Designing a nanobody against an SPW repeat protein

How can one binder suit a surface where positive and negative charges lie among hydrophobic side chains, spread over helices and loops? That is the problem this site on a Planctomycetaceae SPW repeat protein poses for a nanobody. All structures and outcomes here are computed, with nothing measured in a laboratory.

Target sequence: MQGFVKFNKGVMSMPKPIKAWLFVLIFFNGFTPILFLHHTEAQATLAAIFGAALLMSFLTARFGFTRILGLGHILWIPLVGWLAMRLNQIPPDDSFGLWVRGVIVVNSLSLIMDIIDVIRYARGDHKELVPDL

Starting nanobody: QVQLVESGGGLAKPGGSLRLSCVATGTIDGYYIMGWYRQAPGKDRELVAEIKSLGDTKYADSVKGRFTISRDDAKNAVYLQMSDLKSEDTAVYYCNIRLYGYGFFHGDTASYWGQGTRVTVSS

Backbone model:
């Protein structure tokens, strides 16, 4: 629980553009899939964001609010791959099909940034992103 | 980009007072620490006082009880009230801001310095 609190304090200390991007991620992965709960794709997306929340809390508690949090969305790798493989069965002509494609795009962009953060962490950038959390 | 403009330096007698001002221009967003450093001739630059975006302050031991840092969020300004001045307080005083989470995709830290304002304390 202390990791969850520290993680959220760190997020709330970020500049507005970063917080806006995080809201976009939560919108596509947390709020929107509730509209599509009868679809397995939405269930998997919600499971992945819940897993990410747990992993972010653990990583923050164990390592601090650092670039290691790029590992927090590791479940999005199999999710995006699986959603991409299913696109032939999901036409883009309704809100569900558009949402699936939106998740693929948004989560892929996030994963690119996450990879950069992990590389920087591995190369020695272990400092907390915000002091005195 | 952030620019810092210091003012309020000058000549003071021992036991006197001065008030330094630092006004920041540009975009200030997220967590930050603003503060004052000083550099006497032949010495390294040292922290004098700092104030964090959430209000916490920190002072060098040599100035505790004599100097007070404060902040005006409406003007993006930080102030150093210097009282009971001593000759060892003679230095160039620099304003600094450290911005955290700067660098949109990578959460980088940025640091900006003012040009400095001279404080001389002599009889």
């Amino acid at each position: 629980m202390q990791g969850f609190v520290k993680f959220n304090k760190g997020v709330m200390s970020m500049p507005k553009p970063i917080k806006a991007w995080l809201f976009v991620l939560i919108f596509f992965n947390g709020f929107t899939p509730i509209l599509f709960l009868h679809h397995t794709e939405a269930q998997a997306t919600l499971a992945a964001i819940f897993g990410a929340a747990l992993l972010m809390s653990f990583l923050t508690a164990r390592f601090g609010f650092t670039r290691i949090l790029g590992l927090g969305h590791i479940l999005w790798i199999p999710l995006v791959g699986w959603l991409a493989m299913r696109l032939n069965q999901i036409p883009p002509d309704d809100s569900f099909g558009l949402w699936v494609r939106g998740v693929i795009v948004v989560n892929s962009l996030s994963l690119i940034m996450d990879i950069i953060d992990v590389i920087r962490y591995a190369r020695g950038d272990h400092k907390e992103l915000v002091p005195d959390l | 980009q952030v620019q810092l403009v210091e003012s309020g330096g000058g000549l003071a007698k021992p036991g006197g007072s001065l008030r330094l001002s630092c006004v920041a221009t540009g975009t200030i967003d997220g967590y930050y620490i603003m503060g004052w450093y000083r550099q006497a001739p032949g010495k390294d630059r040292e922290l004098v006082a700092e104030i964090k975006s959430l209000g916490d302050t920190k002072y060098a031991d040599s100035v505790k009880g004599r100097f007070t840092i404060s902040r005006d969020d409406a003007k993006n300004a930080v102030y150093l009230q210097m009282s009971d001045l001593k000759s060892e307080d003679t230095a160039v005083y620099y304003c600094n801001i450290r911005l955290y989470g700067y660098g949109f995709f990578h959460g980088d830290t940025a640091s900006y310095w003012g040009q400095g304002t001279r404080v001389t304390v002599s009889s």

Numbering runs sequentially along each chain, not by an antibody scheme. Mutations are always in the binder, and each mutant is compared with the parent sequence, the best design so far.

(1) Q: Might p.Asp29Glu + p.Tyr100Gln be expected to bind more poorly? A: Yes, poorer binding is expected. In the parent sequence, CDR1's Asp29 rests against target Pro15 and Lys16, hydrogen-bonding to the latter's backbone, while CDR3's Tyr100 meets target Pro131. The mutant cannot be placed reliably, and neither mutation can be blamed alone.

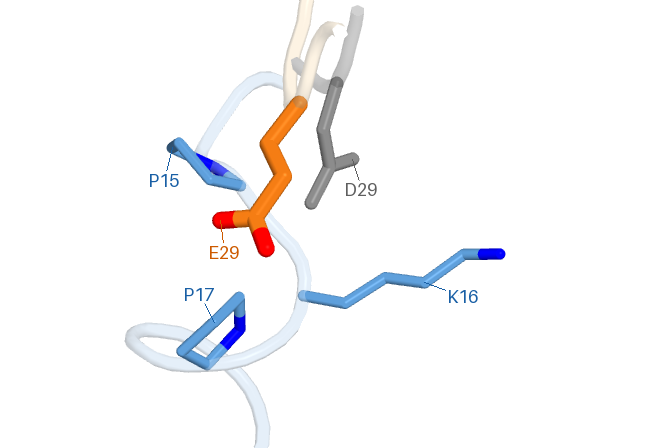
p.Asp29Glu overlaid on the parent pose near target Pro15 and Lys16, with the old side chain gray, the new orange and target residues blue. Dashes in these pictures mark polar contacts in a single prediction; the description keeps to bonds found in a majority of the models.

(2) Q: Would p.Phe104Arg + p.Asp108Pro bind more weakly or more strongly? A: More weakly, by prediction. Binder Phe104 has no steady contact, but Asp108 forms salt bridges with target Arg67 and Arg120. Removing an acid and adding a positive charge near these arginines may be unfavorable, though the mutant's pose is uncertain.

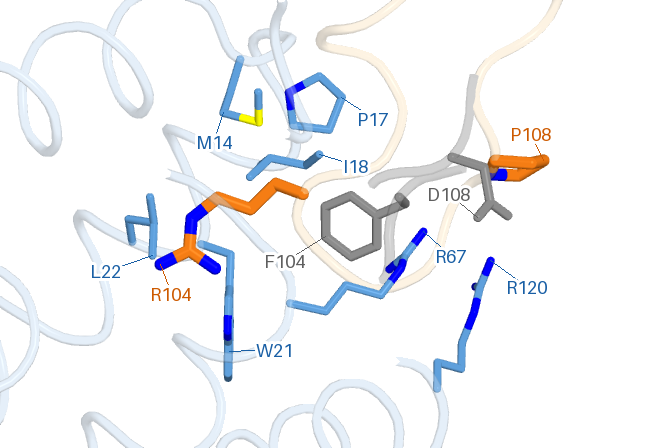
p.Phe104Arg + p.Asp108Pro overlaid on the parent pose, with target Ile18, Arg67 and Arg120.

(3) Q: Is p.Phe105Ile a stronger binder than the parent sequence? A: No, it is predicted to be equivalent. Phe105 in CDR3 lies against target Met113, whereas isoleucine only grazes target Arg67 and Arg120. The ring seems dispensable, but the parent sequence stays.

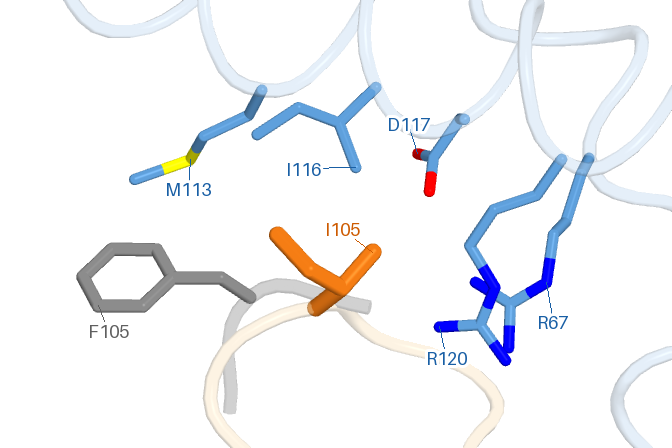
p.Phe105Ile with target Arg67, Met113 and Arg120.

(4) Q: Does p.Gly107Asp weaken the interaction? A: No, the modelled interaction tightens. Glycine offers a backbone hydrogen bond to target Arg67; aspartate forms salt bridges with target Arg120 and Lys127, which probably outweigh repulsion from target Asp125. The pose shifts: binder Asp108 loses its salt bridges, and binder Tyr102 settles against target Met14 and Ile18. The mutation is kept.

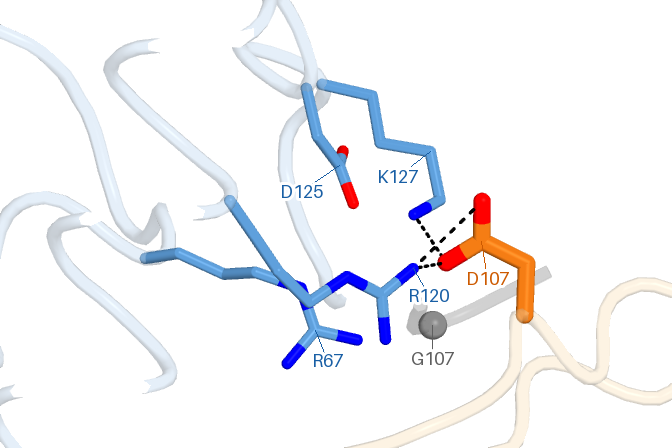
p.Gly107Asp, the old binder overlaid on the new pose, with target Arg67, Arg120, Asp125 and Lys127.

(5) Q: How does p.Gly103Gln + p.Asp107Lys affect recognition of the target? A: Predicted recognition suffers greatly. The parent's Gly103 backbone hydrogen-bonds to target Arg67 and Arg120, and Asp107 pairs with the same basic patch. Charge reversal is a plausible cause, but glutamine may contribute, and no reliable pose emerges.

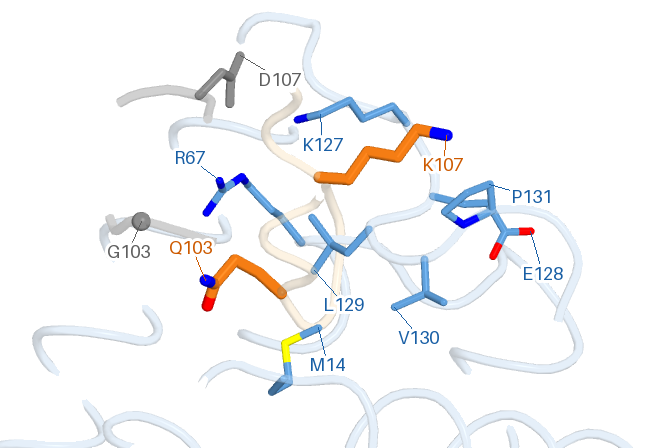
p.Gly103Gln + p.Asp107Lys overlaid on the parent pose, with target Arg67 and Lys127.

(6) Q: Might p.Leu54Val bind more poorly? A: Yes, poorer binding is expected. Either side chain at this CDR2 position only brushes target Ser13, so local contacts do not explain the result. Farther away, binder Gly103 loses its hydrogen bonds to both target arginines.

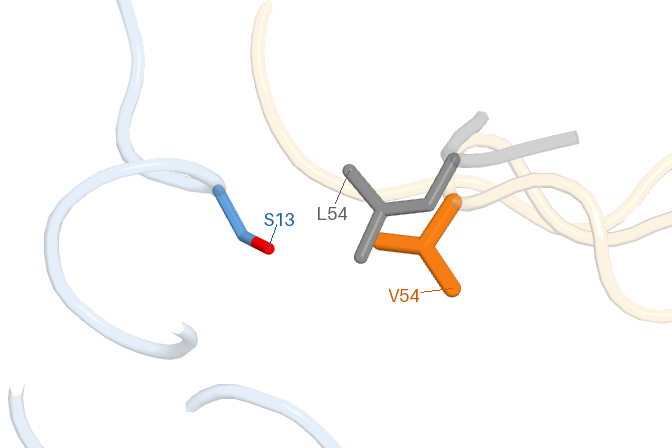
p.Leu54Val with target Ser13.

(7) Q: Would p.Phe104Leu + p.Ala110Tyr bind more weakly or more strongly? A: Much more strongly, the prediction says. Leu104 retains phenylalanine's contacts with target Met113 and Ile116 and its backbone bond to Arg120, but no longer touches Asp117. Binder Tyr31 gains a hydrogen bond to target Asp132. Leucine may fit the hydrophobic patch better, yet Tyr110 could help indirectly despite lacking steady contact. Both are carried forward.

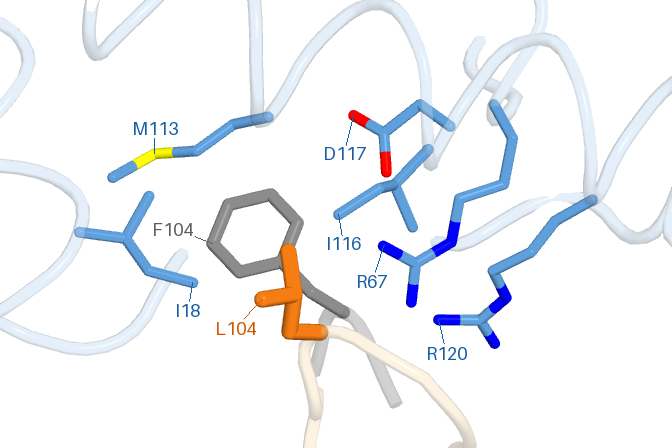
p.Phe104Leu with target Met113, Ile116, Asp117 and Arg120.

(8) Q: Is p.Tyr31Phe a stronger binder than the parent sequence? A: No, it is computed to be weaker. Phenylalanine keeps the backbone bond to target Ser13 and the packing against Val130 and Pro131, but lacks the hydroxyl to bond with Asp132. Binder Leu54 also loses hold of target Val130 and Asp132, so the cost may lie in this wider loosening.

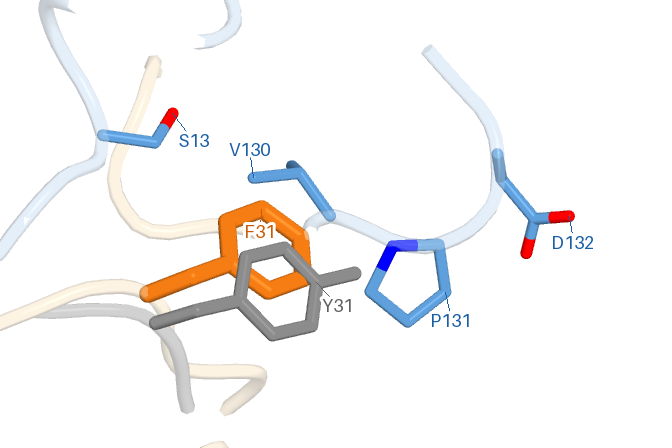
p.Tyr31Phe with target Ser13, Val130, Pro131 and Asp132.

(9) Q: Does p.Tyr31Ile weaken the interaction? A: No, the predicted interaction is essentially unaffected. Isoleucine also gives up the bond to target Asp132, so that bond appears replaceable. Its packing against target Ser13, Met14 and Val130 may compensate, as may a new backbone bond from binder Asp56 to Asp132. Tyr31 stays.

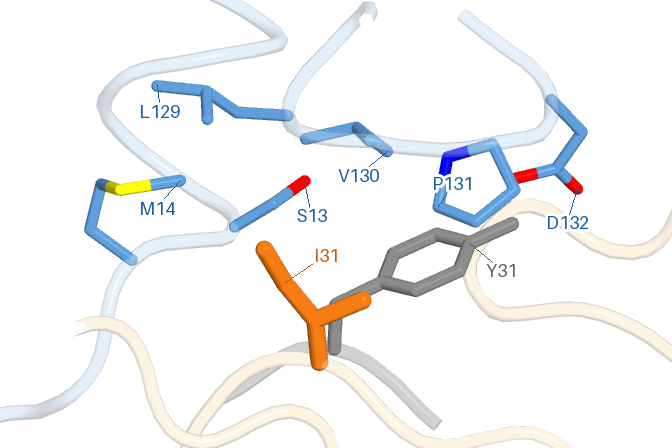
p.Tyr31Ile with target Ser13, Met14, Val130 and Asp132.

(10) Q: What does p.Leu104Phe + p.Asp107Gly do to recognition? A: Recognition is predicted to suffer. Phe104 makes the same contacts as leucine, while Gly107 forfeits the salt bridges that now reach target Arg67, Arg120 and Lys127. Lost charge pairing is the likelier cause, though this pair cannot establish it.

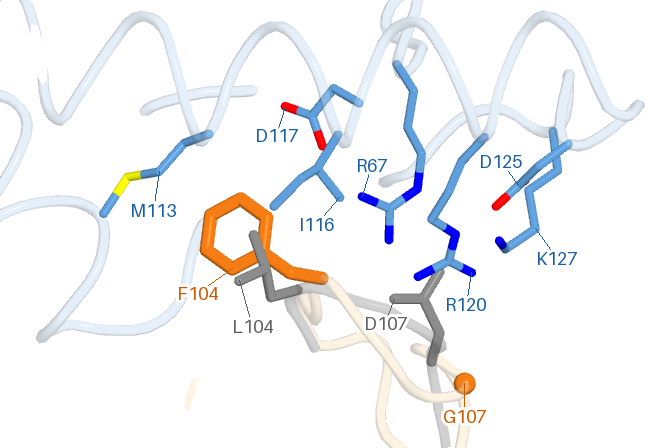
p.Leu104Phe + p.Asp107Gly with target Arg67, Met113, Ile116, Arg120 and Lys127.

(11) Q: Might p.Tyr102His + p.Gly103Leu bind more poorly? A: Yes, far poorer binding is expected. Tyr102 covers target Met14, Pro15, Ile18 and Leu129, whereas histidine reaches only Lys127 and Leu129. Leu103 touches target Ile18, and its backbone bonds to Arg67 in place of Arg120. Uncovering the hydrophobic cluster may be costly, but either mutation could contribute.

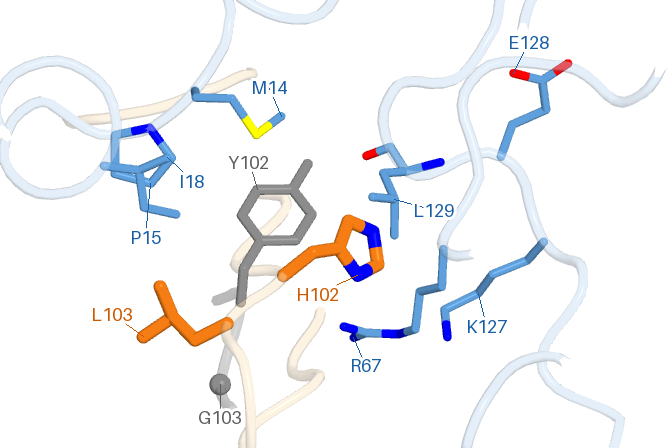
p.Tyr102His + p.Gly103Leu with target Met14, Pro15, Ile18, Arg67 and Leu129.

(12) Q: Would p.Leu54Arg bind more weakly or more strongly? A: More weakly, as modelled. Leu54 now lies against target Val130, Asp132 and Leu133, with a backbone bond to Asp132. Arginine instead hydrogen-bonds to target Ser13 and the Lys9 backbone, apparently a poor exchange for gripping the target's tail.

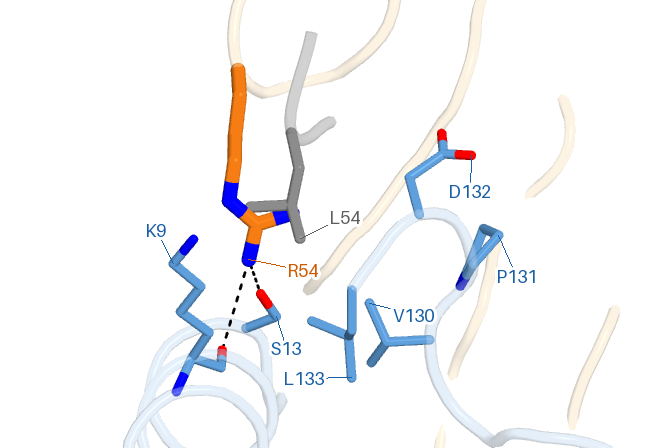
p.Leu54Arg with target Lys9, Ser13, Val130, Asp132 and Leu133.

(13) Q: Is p.Tyr102His alone a stronger binder than the parent sequence? A: No, it is predicted to be far weaker. Histidine preserves the packing on target Leu129 and the bond to its backbone, but loses Met14, Pro15 and Ile18. This mutation suffices for a large loss without Leu103, probably because the smaller, more polar ring covers the cluster poorly.

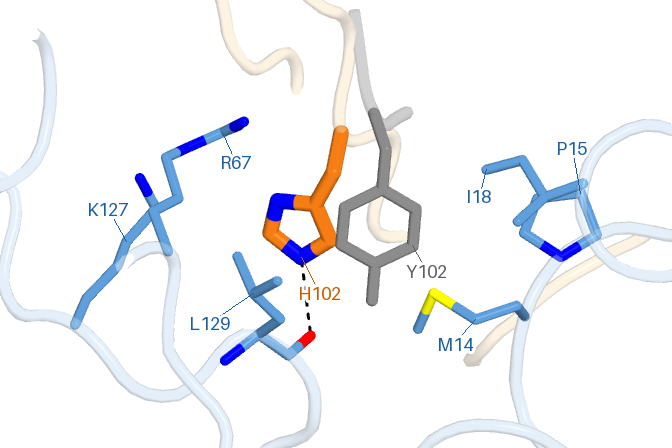
p.Tyr102His with target Met14, Pro15, Ile18 and Leu129.

(14) Q: Does p.Asp107Gly alone weaken the interaction? A: Yes, it weakens the computed interaction. The salt bridges to target Arg67, Arg120 and Lys127 vanish, and glycine makes no lasting contact. With binder Leu104 unchanged, this supports a role for the negative charge itself.

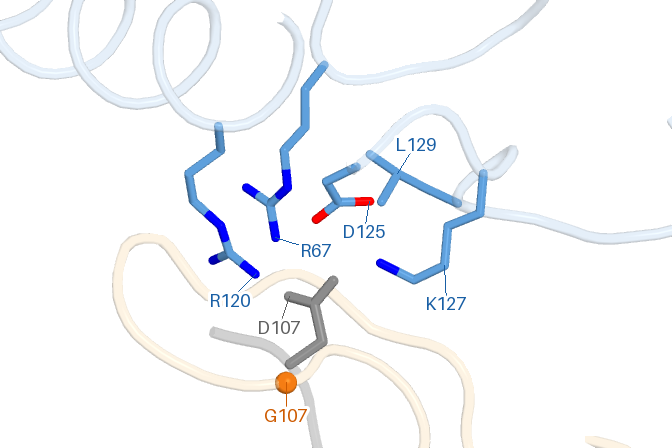
p.Asp107Gly with target Arg67, Arg120 and Lys127.

(15) Q: Can you explain how p.Asp108Glu affects recognition? A: Predicted recognition improves. Glutamate keeps the charge and adds one methylene, but neither residue steadily touches the target in this pose, so contacts leave the gain unexplained. Glu108 joins the parent sequence.

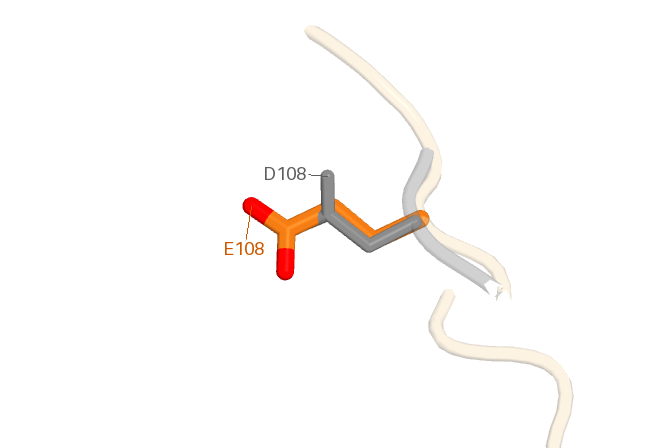
p.Asp108Glu, with no target residue near enough to draw.

(16) Q: Might p.Asp29Glu + p.Tyr31Trp bind more poorly? A: Yes, much poorer binding is expected. The parent's Asp29 meets target Pro15 and Lys16, while Tyr31 spans target Ser13 and the tail. Larger side chains may not fit here, but without a trustworthy pose or either single mutant, the cause remains open.

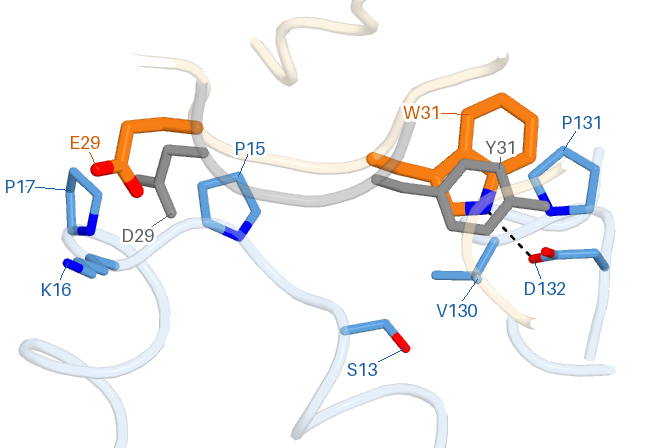
p.Asp29Glu + p.Tyr31Trp with target Ser13, Pro15, Lys16 and Asp132.

(17) Q: Would p.Tyr32His + p.Leu54Phe bind more weakly or more strongly? A: More strongly, by prediction. Phe54 keeps leucine's contacts with target Val130, Asp132 and Leu133 and also reaches Lys9. Binder position 32 has no steady contact before or after. The broader ring may explain the gain, though His32 could share the credit. Both are kept.

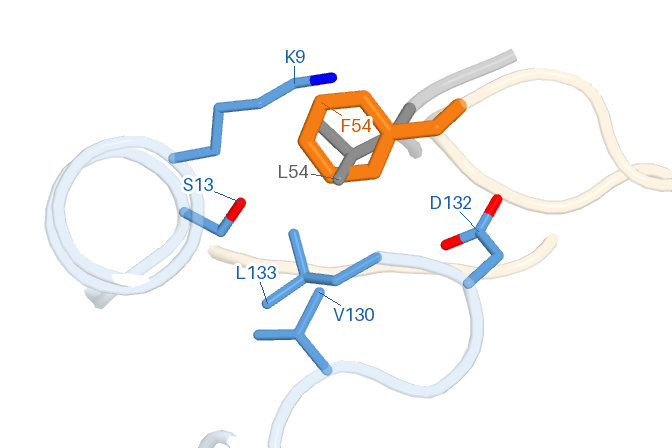
p.Leu54Phe with target Lys9, Val130, Asp132 and Leu133.

(18) Q: Is p.Gly103Pro a stronger binder than the parent sequence? A: No, its modelled binding is far weaker. The backbone bonds to target Arg67 and Arg120 survive, but binder Phe54, Asp56 and Tyr102 lose packing against target Val130, Asp132 and Pro15, respectively. Proline's restricted backbone may distort CDR3 and unsettle the wider interface.

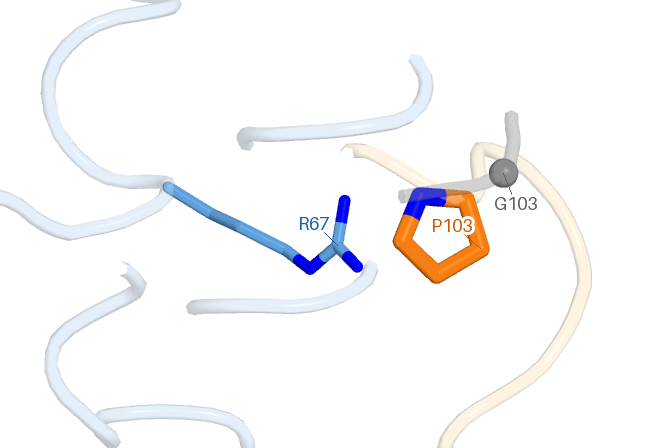
p.Gly103Pro with target Arg67.

The best design overall carries p.Tyr32His + p.Leu54Phe + p.Phe104Leu + p.Gly107Asp + p.Asp108Glu + p.Ala110Tyr. It is predicted to bind far better than the starting nanobody, with a confidently modelled interface.

Final sequence: QVQLVESGGGLAKPGGSLRLSCVATGTIDGYHIMGWYRQAPGKDRELVAEIKSFGDTKYADSVKGRFTISRDDAKNAVYLQMSDLKSEDTAVYYCNIRLYGYGLFHDETYSYWGQGTRVTVSS

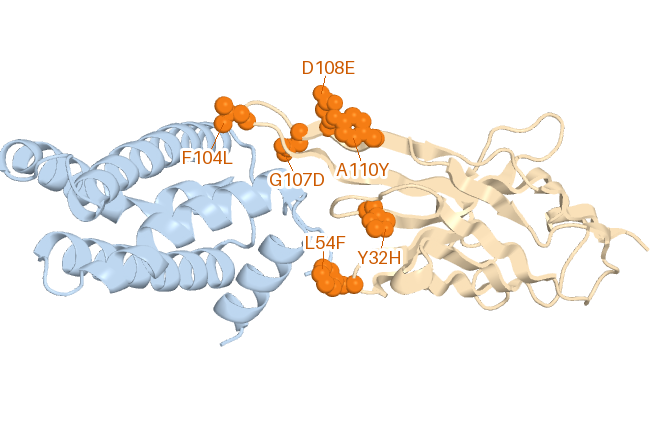
The final complex, target pale blue and binder pale orange, with side chains that differ from the start as orange spheres.

What does this target want from a binder? In CDR3, the predictions favor an acid at 107 facing target Arg67, Arg120 and Lys127, tyrosine at 102 over the hydrophobic cluster, flexible glycine at 103, and a hydrophobic residue at 104 against target Met113 and Ile116. Along the target's tail, they favor a large hydrophobic side chain at binder position 54 and tyrosine or isoleucine at 31, while binder Asp29 holds target Pro15 and Lys16. Binder Glu108 is favored for no visible reason, and Leu104 with Tyr110, like Phe54 with His32, is supported only as a pair.

The predictions argue against removing the charge at 107, and against histidine at 102, proline at 103, valine or arginine at 54, phenylalanine at 31, and enlarging 29 and 31 together.